Interviewer: The target is a bacterial DUF3224 domain-containing protein.

Target sequence: MKTTFVKKHGLTFCLLLCIGGNVHAQTKSAIKSANTKERSVSKIAKGTFEVKVTPQPAEENVGDSAIGRMSLDKQFNGDLIANSKGQMLGFQGAIEGSGGYVAMERVTGTLNGKKGSFVLQHWGTMQGGKFEMNVSVVPDSGTGDLKGISGKMKIIIEGAEHFYEFEYSLRTGQ

Starting minibinder: QLSSYTFAELMKMFEANGGNFDAFQKQLIKEVKEEFGEDSEEVKEVAENGELLRYMLIFYLQRQNQ

Predicted structure:
């Protein structure tokens, strides 16, 4: 069977069909087949940021007061020109040097010339001198020209400067 | 890894730097570079986990003031 490639028209398609005993068409769209091998190309955005971490007071009858609450405000410079606003929760218990945090923050601005927003989610742990930190894009949180963004951010501290390296990709056709 | 420092030792260094995180981070990186070398895995770990350490120091101080 010959498959004809036609870019301008959706010609042939495959339907998965389950009807009362007969299942049948395995027809695939030629346009769909031509585009199924889309490849997301990762890019690395680099720069610096400033961060303000502001303690938030406990509210009566809201949550556990042993879990700390902070607001986050960041200004990103470099390949990401943006500000962010977020919230953080953290805990350290009775065992010295053991604890963790989570956070979410909305980043709004321009990434390598593309305007929009996305949400970063964080988690981190400290135990016995071992540290782990993850900062990644919340799925489908991208808006504007950043729809379909995914990625992970590394943070690197050198003296008084806070550097980021943001490895990201955009899904084609968003 | 920072396994050669306890959290108590890190807190003492932080306090000796006047509670200034950037000054503390400079001292910590300098000491780790001198012991393990500038391109060591230990230096990389301090740099890559500095923001997490900052958050943990802030939460610790918040708890001490309750």
């Amino acid at each position: 069977m010959k498959t004809t490639f036609v870019k301008k028209h959706g010609l042939t398609f495959c339907l998965l069909l389950c009807i009362g005993g007969n299942v049948h068409a395995q027809t695939k769209s030629a346009i769909k087949s031509a585009n199924t091998k889309e490849r997301s190309v990762s890019k690395i955005a680099k720069g610096t940021f400033e961060v303000k971490v502001t303690p938030q007071p406990a509210e009566e009858n809201v949550g556990d007061s042993a879990i700390g609450r902070m607001s986050l405000d960041k200004q990103f410079n470099g390949d990401l020109i943006a500000n962010s606003k977020g919230q953080m929760l953290g805990f350290q218990g009775a065992i010295e040097g053991s604890g963790g945090y989570v956070a979410m923050e909305r980043v709004t601005g321009t990434l390598n010339g593309k305007k929009g927003s996305f949400v970063l989610q964080h988690w981190g742990t400290m135990q016995g001198g071992k540290f782990e930190m993850n900062v990644s894009v919340v799925p489908d949180s991208g808006t504007g020209d950043l729809k379909g963004i995914s990625g992970k951010m590394k943070i690197i501290i050198e003296g008084a400067e806070h550097f980021y390296e943001f490895e990201y990709s955009l899904r084609t056709g968003q | 890894q920072l396994s050669s420092y306890t959290f108590a030792e890190l807190m003492k260094m932080f306090e000796a730097n006047g509670g200034n995180f950037d000054a503390f981070q400079k001292q910590l990186i300098k000491e780790v570079k001198e012991e393990f070398g500038e391109d060591s895995e230990e230096v990389k770990e301090v740099a890559e986990n500095g923001e997490l350490l900052r958050y943990m120091l802030i939460f610790y101080l918040q708890r001490q003031n309750q």

All structures and effects here come from comparing computed predictions, not from measurements.

What do the binder replacements p.Gln1Ser and p.Tyr60Glu do?

Designer: Gln1 has no lasting contact, and Tyr60, in helix 3, only grazes target Gln92. The pair is predicted to be advantageous and enters the working design. Ser1 and Glu60 engage the target no more than their predecessors, so local contacts don't explain the gain. Elsewhere, binder Arg54 gains a hydrogen bond to target His162.

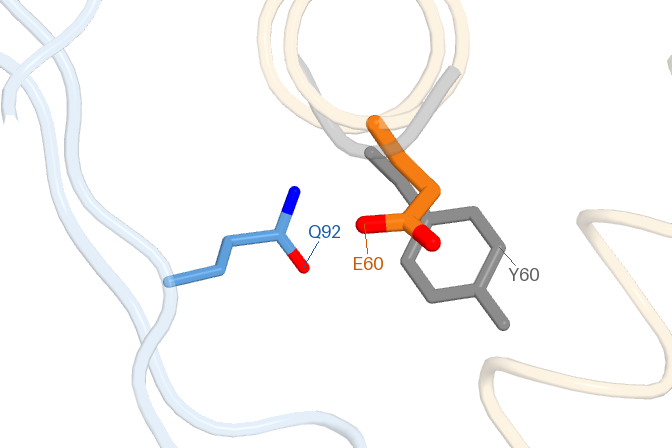
Replacement p.Tyr60Glu beside target Gln92, with the old side chain gray, the new one orange and the target blue. Only one of the repeated predictions is pictured each time, with dashes for its possible hydrogen bonds; the text goes by what most predictions agree on, which may be fewer bonds.

Interviewer: What about p.Glu45Asp with p.Glu51Asn?

Designer: Both lie in helix 3. Glu45 brushes target Gly129, while Glu51 rests against target Phe49, Met133 and Ile155. This step is predicted to destabilize the complex severely and is dropped. Asp45 makes no lasting contact, and Asn51 meets target Ile155 and Ile157 but misses Phe49 and Met133. Its shorter side chain may cover this hydrophobic patch poorly, though either replacement could contribute.

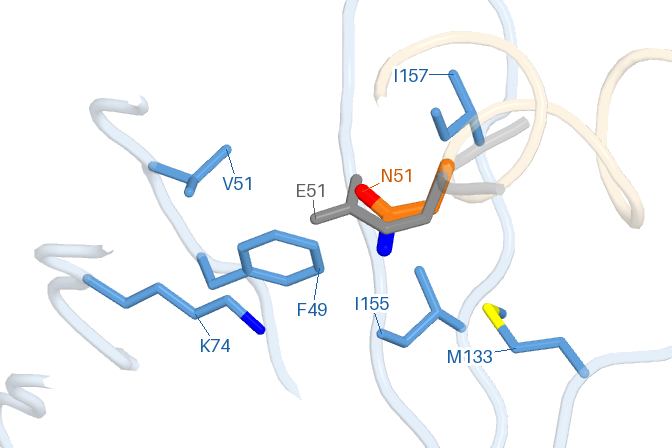
Replacement p.Glu51Asn among target Phe49, Met133, Ile155 and Ile157.

Interviewer: And p.Gly50Ser with p.Glu51Asp?

Designer: Gly50 skims target Ile157, beside the patch Glu51 covers. The combination is predicted to be very damaging, so the working design stands. Ser50 settles against target Ile157, but Asp51 hardly reaches the patch. Aspartate keeps the charge with one methylene fewer, suggesting that reach matters, although the serine's effect isn't separated out.

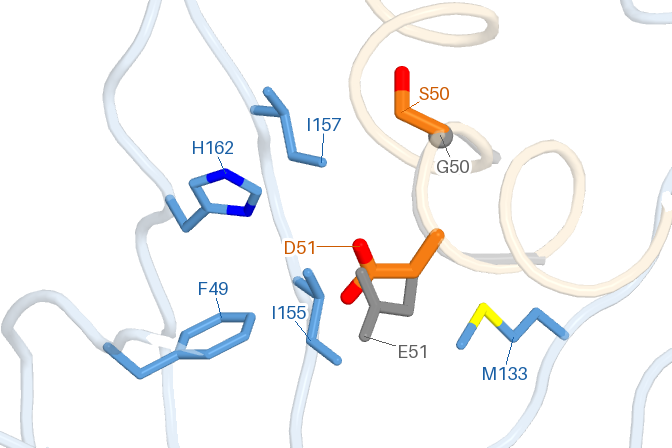
Replacements p.Gly50Ser and p.Glu51Asp near target Phe49, Met133 and Ile157, with the old binder overlaid on the new pose.

Interviewer: Suppose p.Glu51Asp comes with p.Leu2His?

Designer: Leu2, in the opening loop, leans on target Phe131, and Glu51 lies on its patch. These replacements are predicted to destabilize the complex greatly, and neither is kept. The binder shifts, His2 loses contact, and Asp51 trades packing for a hydrogen bond to target His162. Binder Leu52 and Leu53 also lose hydrophobic contacts, which that bond probably cannot offset.

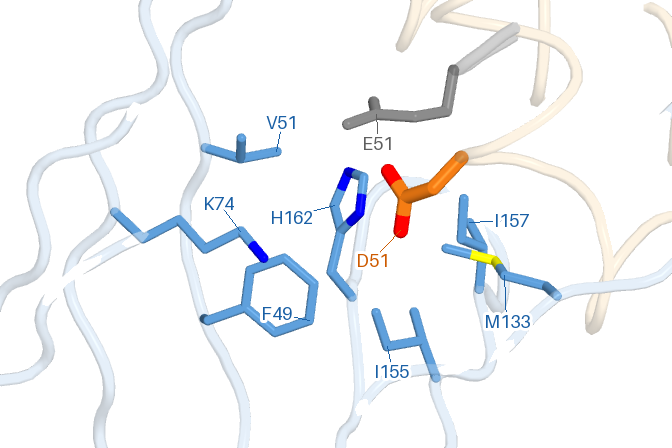
Replacement p.Glu51Asp with target Phe49, Met133, Ile155 and His162.

Interviewer: How do p.Leu53Ile and p.Tyr55His fare?

Designer: In helix 3, Leu53 touches target Phe131, and Tyr55 spans target Val53, Leu72, Met88 and Tyr101. They are predicted to be tolerated, without benefit, and aren't adopted. Ile53 keeps its partner, while His55 retains only target Met88 and Tyr101. A new salt bridge between binder Glu51 and target Lys74 may balance the lost packing.

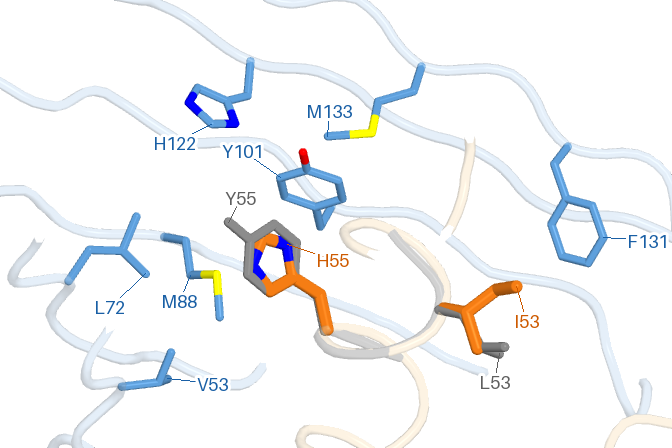
Replacements p.Leu53Ile and p.Tyr55His near target Met88, Tyr101 and Phe131.

Interviewer: What happens with p.Ala47Met?

Designer: Ala47, in helix 3, forms a backbone-to-backbone hydrogen bond with target Ile157. Methionine is predicted to stabilize the complex and joins the working design. It preserves that bond and lays its side chain against target Ile157 and Glu158. The likely benefit is extra buried surface around an existing anchor, beyond the reach of alanine's methyl group.

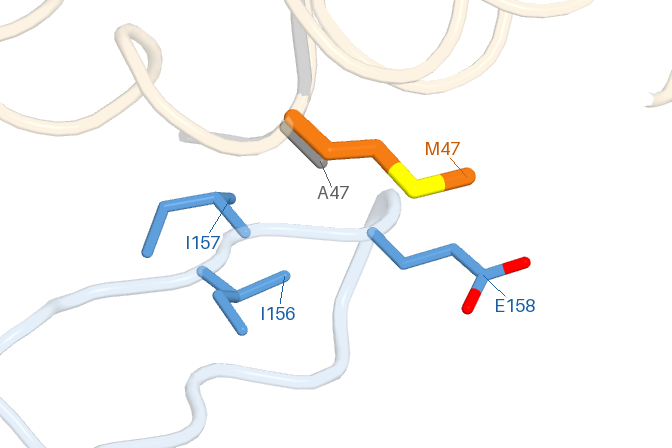
Replacement p.Ala47Met alongside target Ile156, Ile157 and Glu158.

Interviewer: And p.Gln25Leu together with p.Glu48Met?

Designer: Gln25, in helix 2, contacts target Ile157 and Gly159, hydrogen-bonding to the former's backbone. Glu48, in helix 3, forms a salt bridge with target Lys154. The step is predicted to be highly damaging and is discarded. The binder moves, with Leu25 still against target Ile157 and Met48 just grazing target Ile155. Nonpolar side chains can supply neither polar link, and either loss could be responsible.

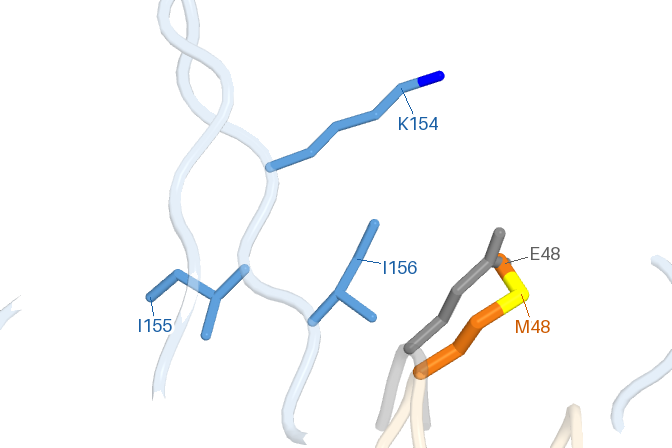
Replacement p.Glu48Met near target Lys154, Ile155 and Ile156.

Interviewer: What does p.Glu51Ile do alone?

Designer: Glu51 still covers target Phe49, Met133 and Ile155. Isoleucine is predicted to be tolerated, though the working design keeps glutamate. Ile51 sits against target Met133, Ile155 and Ile157, so neither the charge nor the Phe49 contact seems essential. Considering asparagine and aspartate too, I infer that this position needs enough nonpolar surface, which glutamate's methylenes can provide.

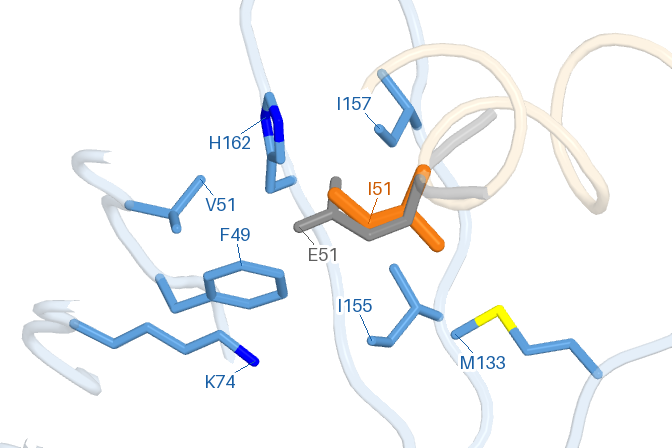
Replacement p.Glu51Ile among target Phe49, Met133, Ile155 and Ile157.

Interviewer: What about p.Phe21Asn and p.Phe59Tyr?

Designer: Phe21, in helix 2, brushes target Ile157. Phe59, in helix 3, lies across target Gly68, Met70, Met88, Leu89 and Gly90. Together they are predicted to be damaging, so both phenylalanines stay. Asn21 merely skims target His162. Tyr59 hydrogen-bonds to the backbone of target Gly90 but leaves Met88 and Leu89. Accommodating the hydroxyl may displace the ring, though the loss of binder Phe21 could also matter.

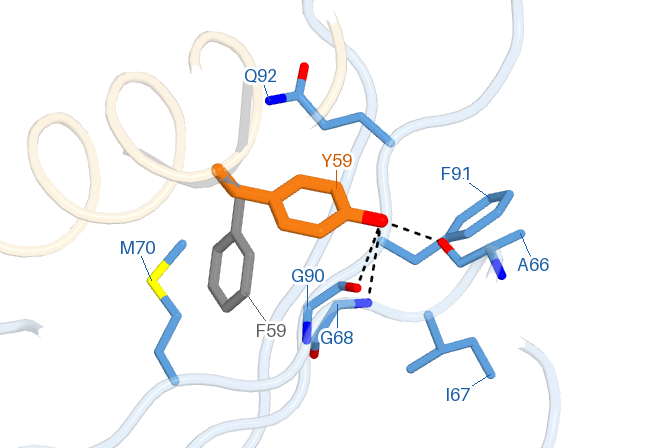
Replacement p.Phe59Tyr with target Gly68, Met70 and Gly90.

Interviewer: How about p.Gln25Asn with p.Lys26Val?

Designer: Gln25 bonds to the backbone of target Ile157, and its neighbour Lys26 scarcely meets target Gly159. This pair is predicted to be advantageous and is carried forward. Asn25 bonds to the backbone of target Gly159 instead, while Val26 nestles against target Gly159 and Ala160. Compact side chains plausibly suit this loop of small residues, but neither replacement can be credited alone.

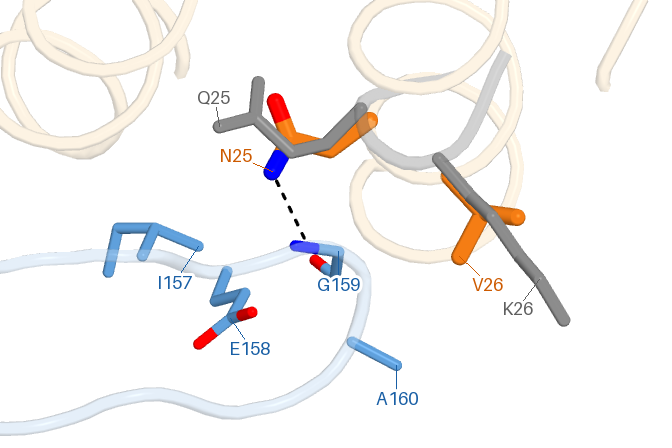
Replacements p.Gln25Asn and p.Lys26Val beside target Ile157 through Ala160.

Interviewer: What comes of p.Tyr55Ile and p.Ile58Phe?

Designer: Tyr55 spans target Val53, Leu72, Met88 and Tyr101, and Ile58, a helical turn along, touches target Val53 and Met70. The predicted effect is neutral, leaving the working design unchanged. Ile55 holds target Met88 and Tyr101, and Phe58 keeps the same partners as isoleucine. Both sites appear to accept different hydrophobic shapes.

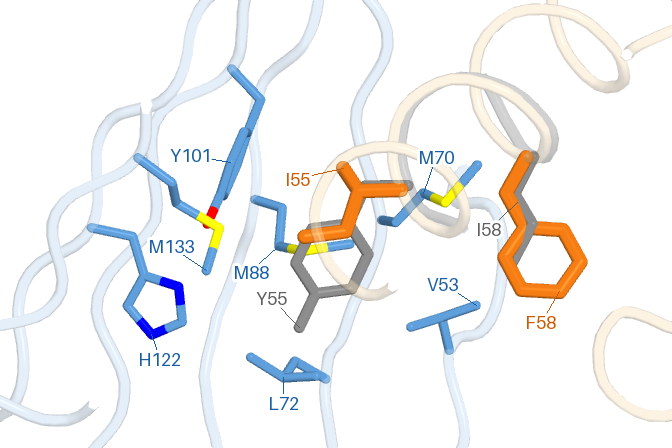
Replacements p.Tyr55Ile and p.Ile58Phe near target Val53, Met70, Met88 and Tyr101.

Interviewer: And p.Glu15Lys with p.Lys33Arg?

Designer: Glu15, in helix 1, has no persistent contact, and Lys33, in helix 2, grazes target Glu158. The pair is predicted to be tolerated but isn't retained. Lys15 remains unengaged, while Arg33 forms a salt bridge with target Glu158. Such bridges often yield little because both charges must shed water, which may apply here.

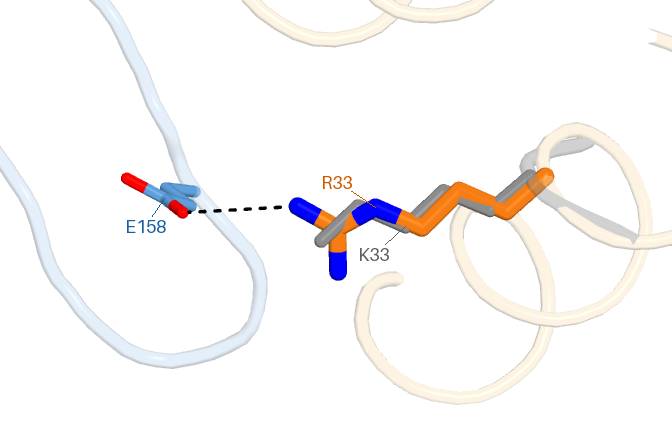
Replacement p.Lys33Arg beside target Glu158.

Interviewer: What does p.Leu52Tyr do?

Designer: Leu52, in helix 3, sits among target Tyr101, Gly124, Phe131 and Met133. Tyrosine is predicted to destabilize the complex, so leucine stays. Tyr52 bonds to the backbone of target Gly100 and reaches Thr125 and Met126, but leaves Met133. Meanwhile binder Phe7 loses target Gln92 and Met126. The larger ring probably makes its contacts at a neighbour's expense.

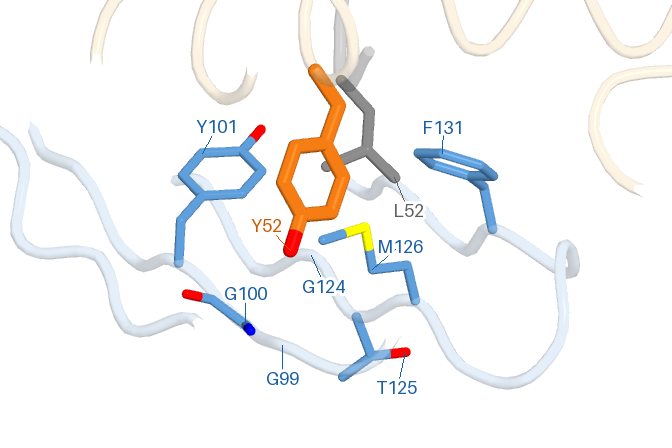
Replacement p.Leu52Tyr among target Gly100, Tyr101, Met126 and Phe131.

Interviewer: And p.Tyr55Ile by itself?

Designer: The tyrosine again touches target Val53, Leu72, Met88 and Tyr101. Its replacement is predicted to make little difference and isn't taken up. Like histidine, isoleucine retains target Met88 and Tyr101, suggesting that these are the position's main partners.

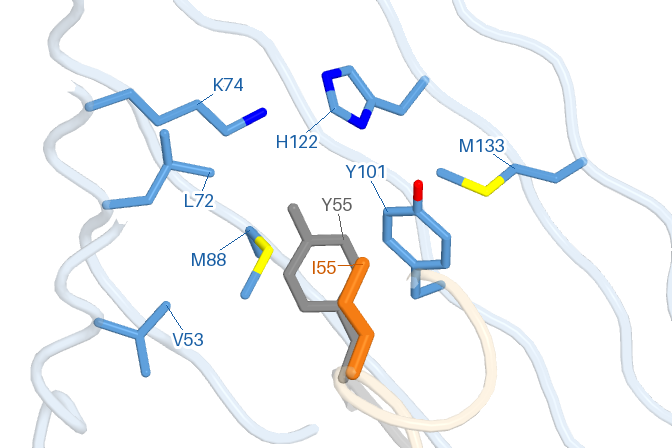
Replacement p.Tyr55Ile with target Val53, Leu72, Met88 and Tyr101.

Interviewer: What if p.Lys33Arg accompanies p.Ile58Phe?

Designer: Lys33 lightly touches target Glu158, and Ile58 rests on target Val53 and Met70. This combination is predicted to be tolerated, and the working design stays put. Arg33 forms its salt bridge again, and Phe58 finds no new partners. Binder Val26 loses target Ala160, perhaps cancelling any small gain.

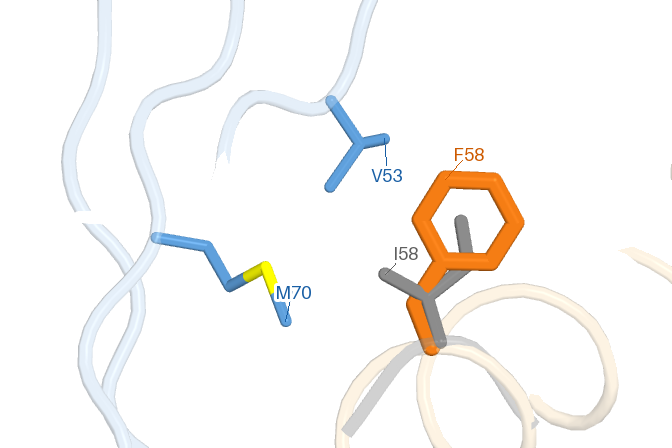
Replacement p.Ile58Phe against target Val53 and Met70.

Interviewer: How do p.Asn49Gln and p.Leu53Tyr fare?

Designer: Asn49 and Leu53 both press on target Phe131 from helix 3. The step is predicted to be damaging and is set aside. Gln49 keeps the contact, but Tyr53 has no stable partner. Since isoleucine held that contact, tyrosine may be too bulky or polar here, although the glutamine could share responsibility.

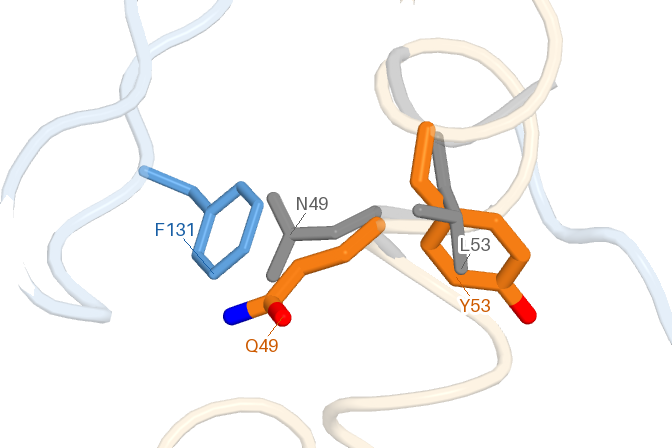
Replacements p.Asn49Gln and p.Leu53Tyr around target Phe131.

Interviewer: Which design comes out best overall?

Designer: The one carrying p.Gln1Ser, p.Gln25Asn, p.Lys26Val, p.Ala47Met and p.Tyr60Glu. Together they are predicted to be strongly advantageous over the start, and the interface is modelled with confidence.

Final sequence: SLSSYTFAELMKMFEANGGNFDAFNVQLIKEVKEEFGEDSEEVKEVMENGELLRYMLIFELQRQNQ

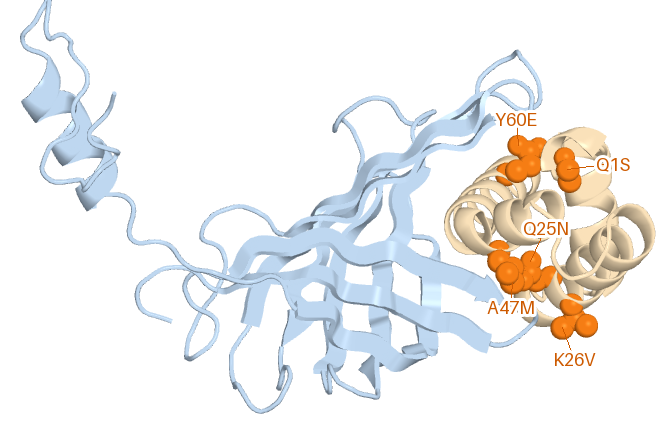
The final complex, with the target pale blue, the binder pale orange and side chains that differ from the start as orange spheres.

Interviewer: So what does this target want from a binder?

Designer: The predictions favor a largely hydrophobic helix 3 lying across the target's strands. That means leucine at binder position 52, an aliphatic residue at 53 against target Phe131, and phenylalanine at 59 over target Gly68 and Gly90, with binder Phe7 and Met56 covering target Met126. Binder position 51 takes glutamate or isoleucine, 55 accepts tyrosine, histidine or isoleucine, and 58 accepts isoleucine or phenylalanine.

Along target Lys154 to Ala160, they favor methionine at binder position 47, glutamate at 48, and a compact hydrogen-bonding residue at 25 beside valine at 26.

They disfavor tyrosine at binder position 52. On evidence from paired replacements only, they also disfavor tyrosine at 53 or 59, short polar residues at 51, and making 25 and 48 both nonpolar. An added hydrogen bond or salt bridge tends to bring no predicted benefit when existing packing is lost along with it.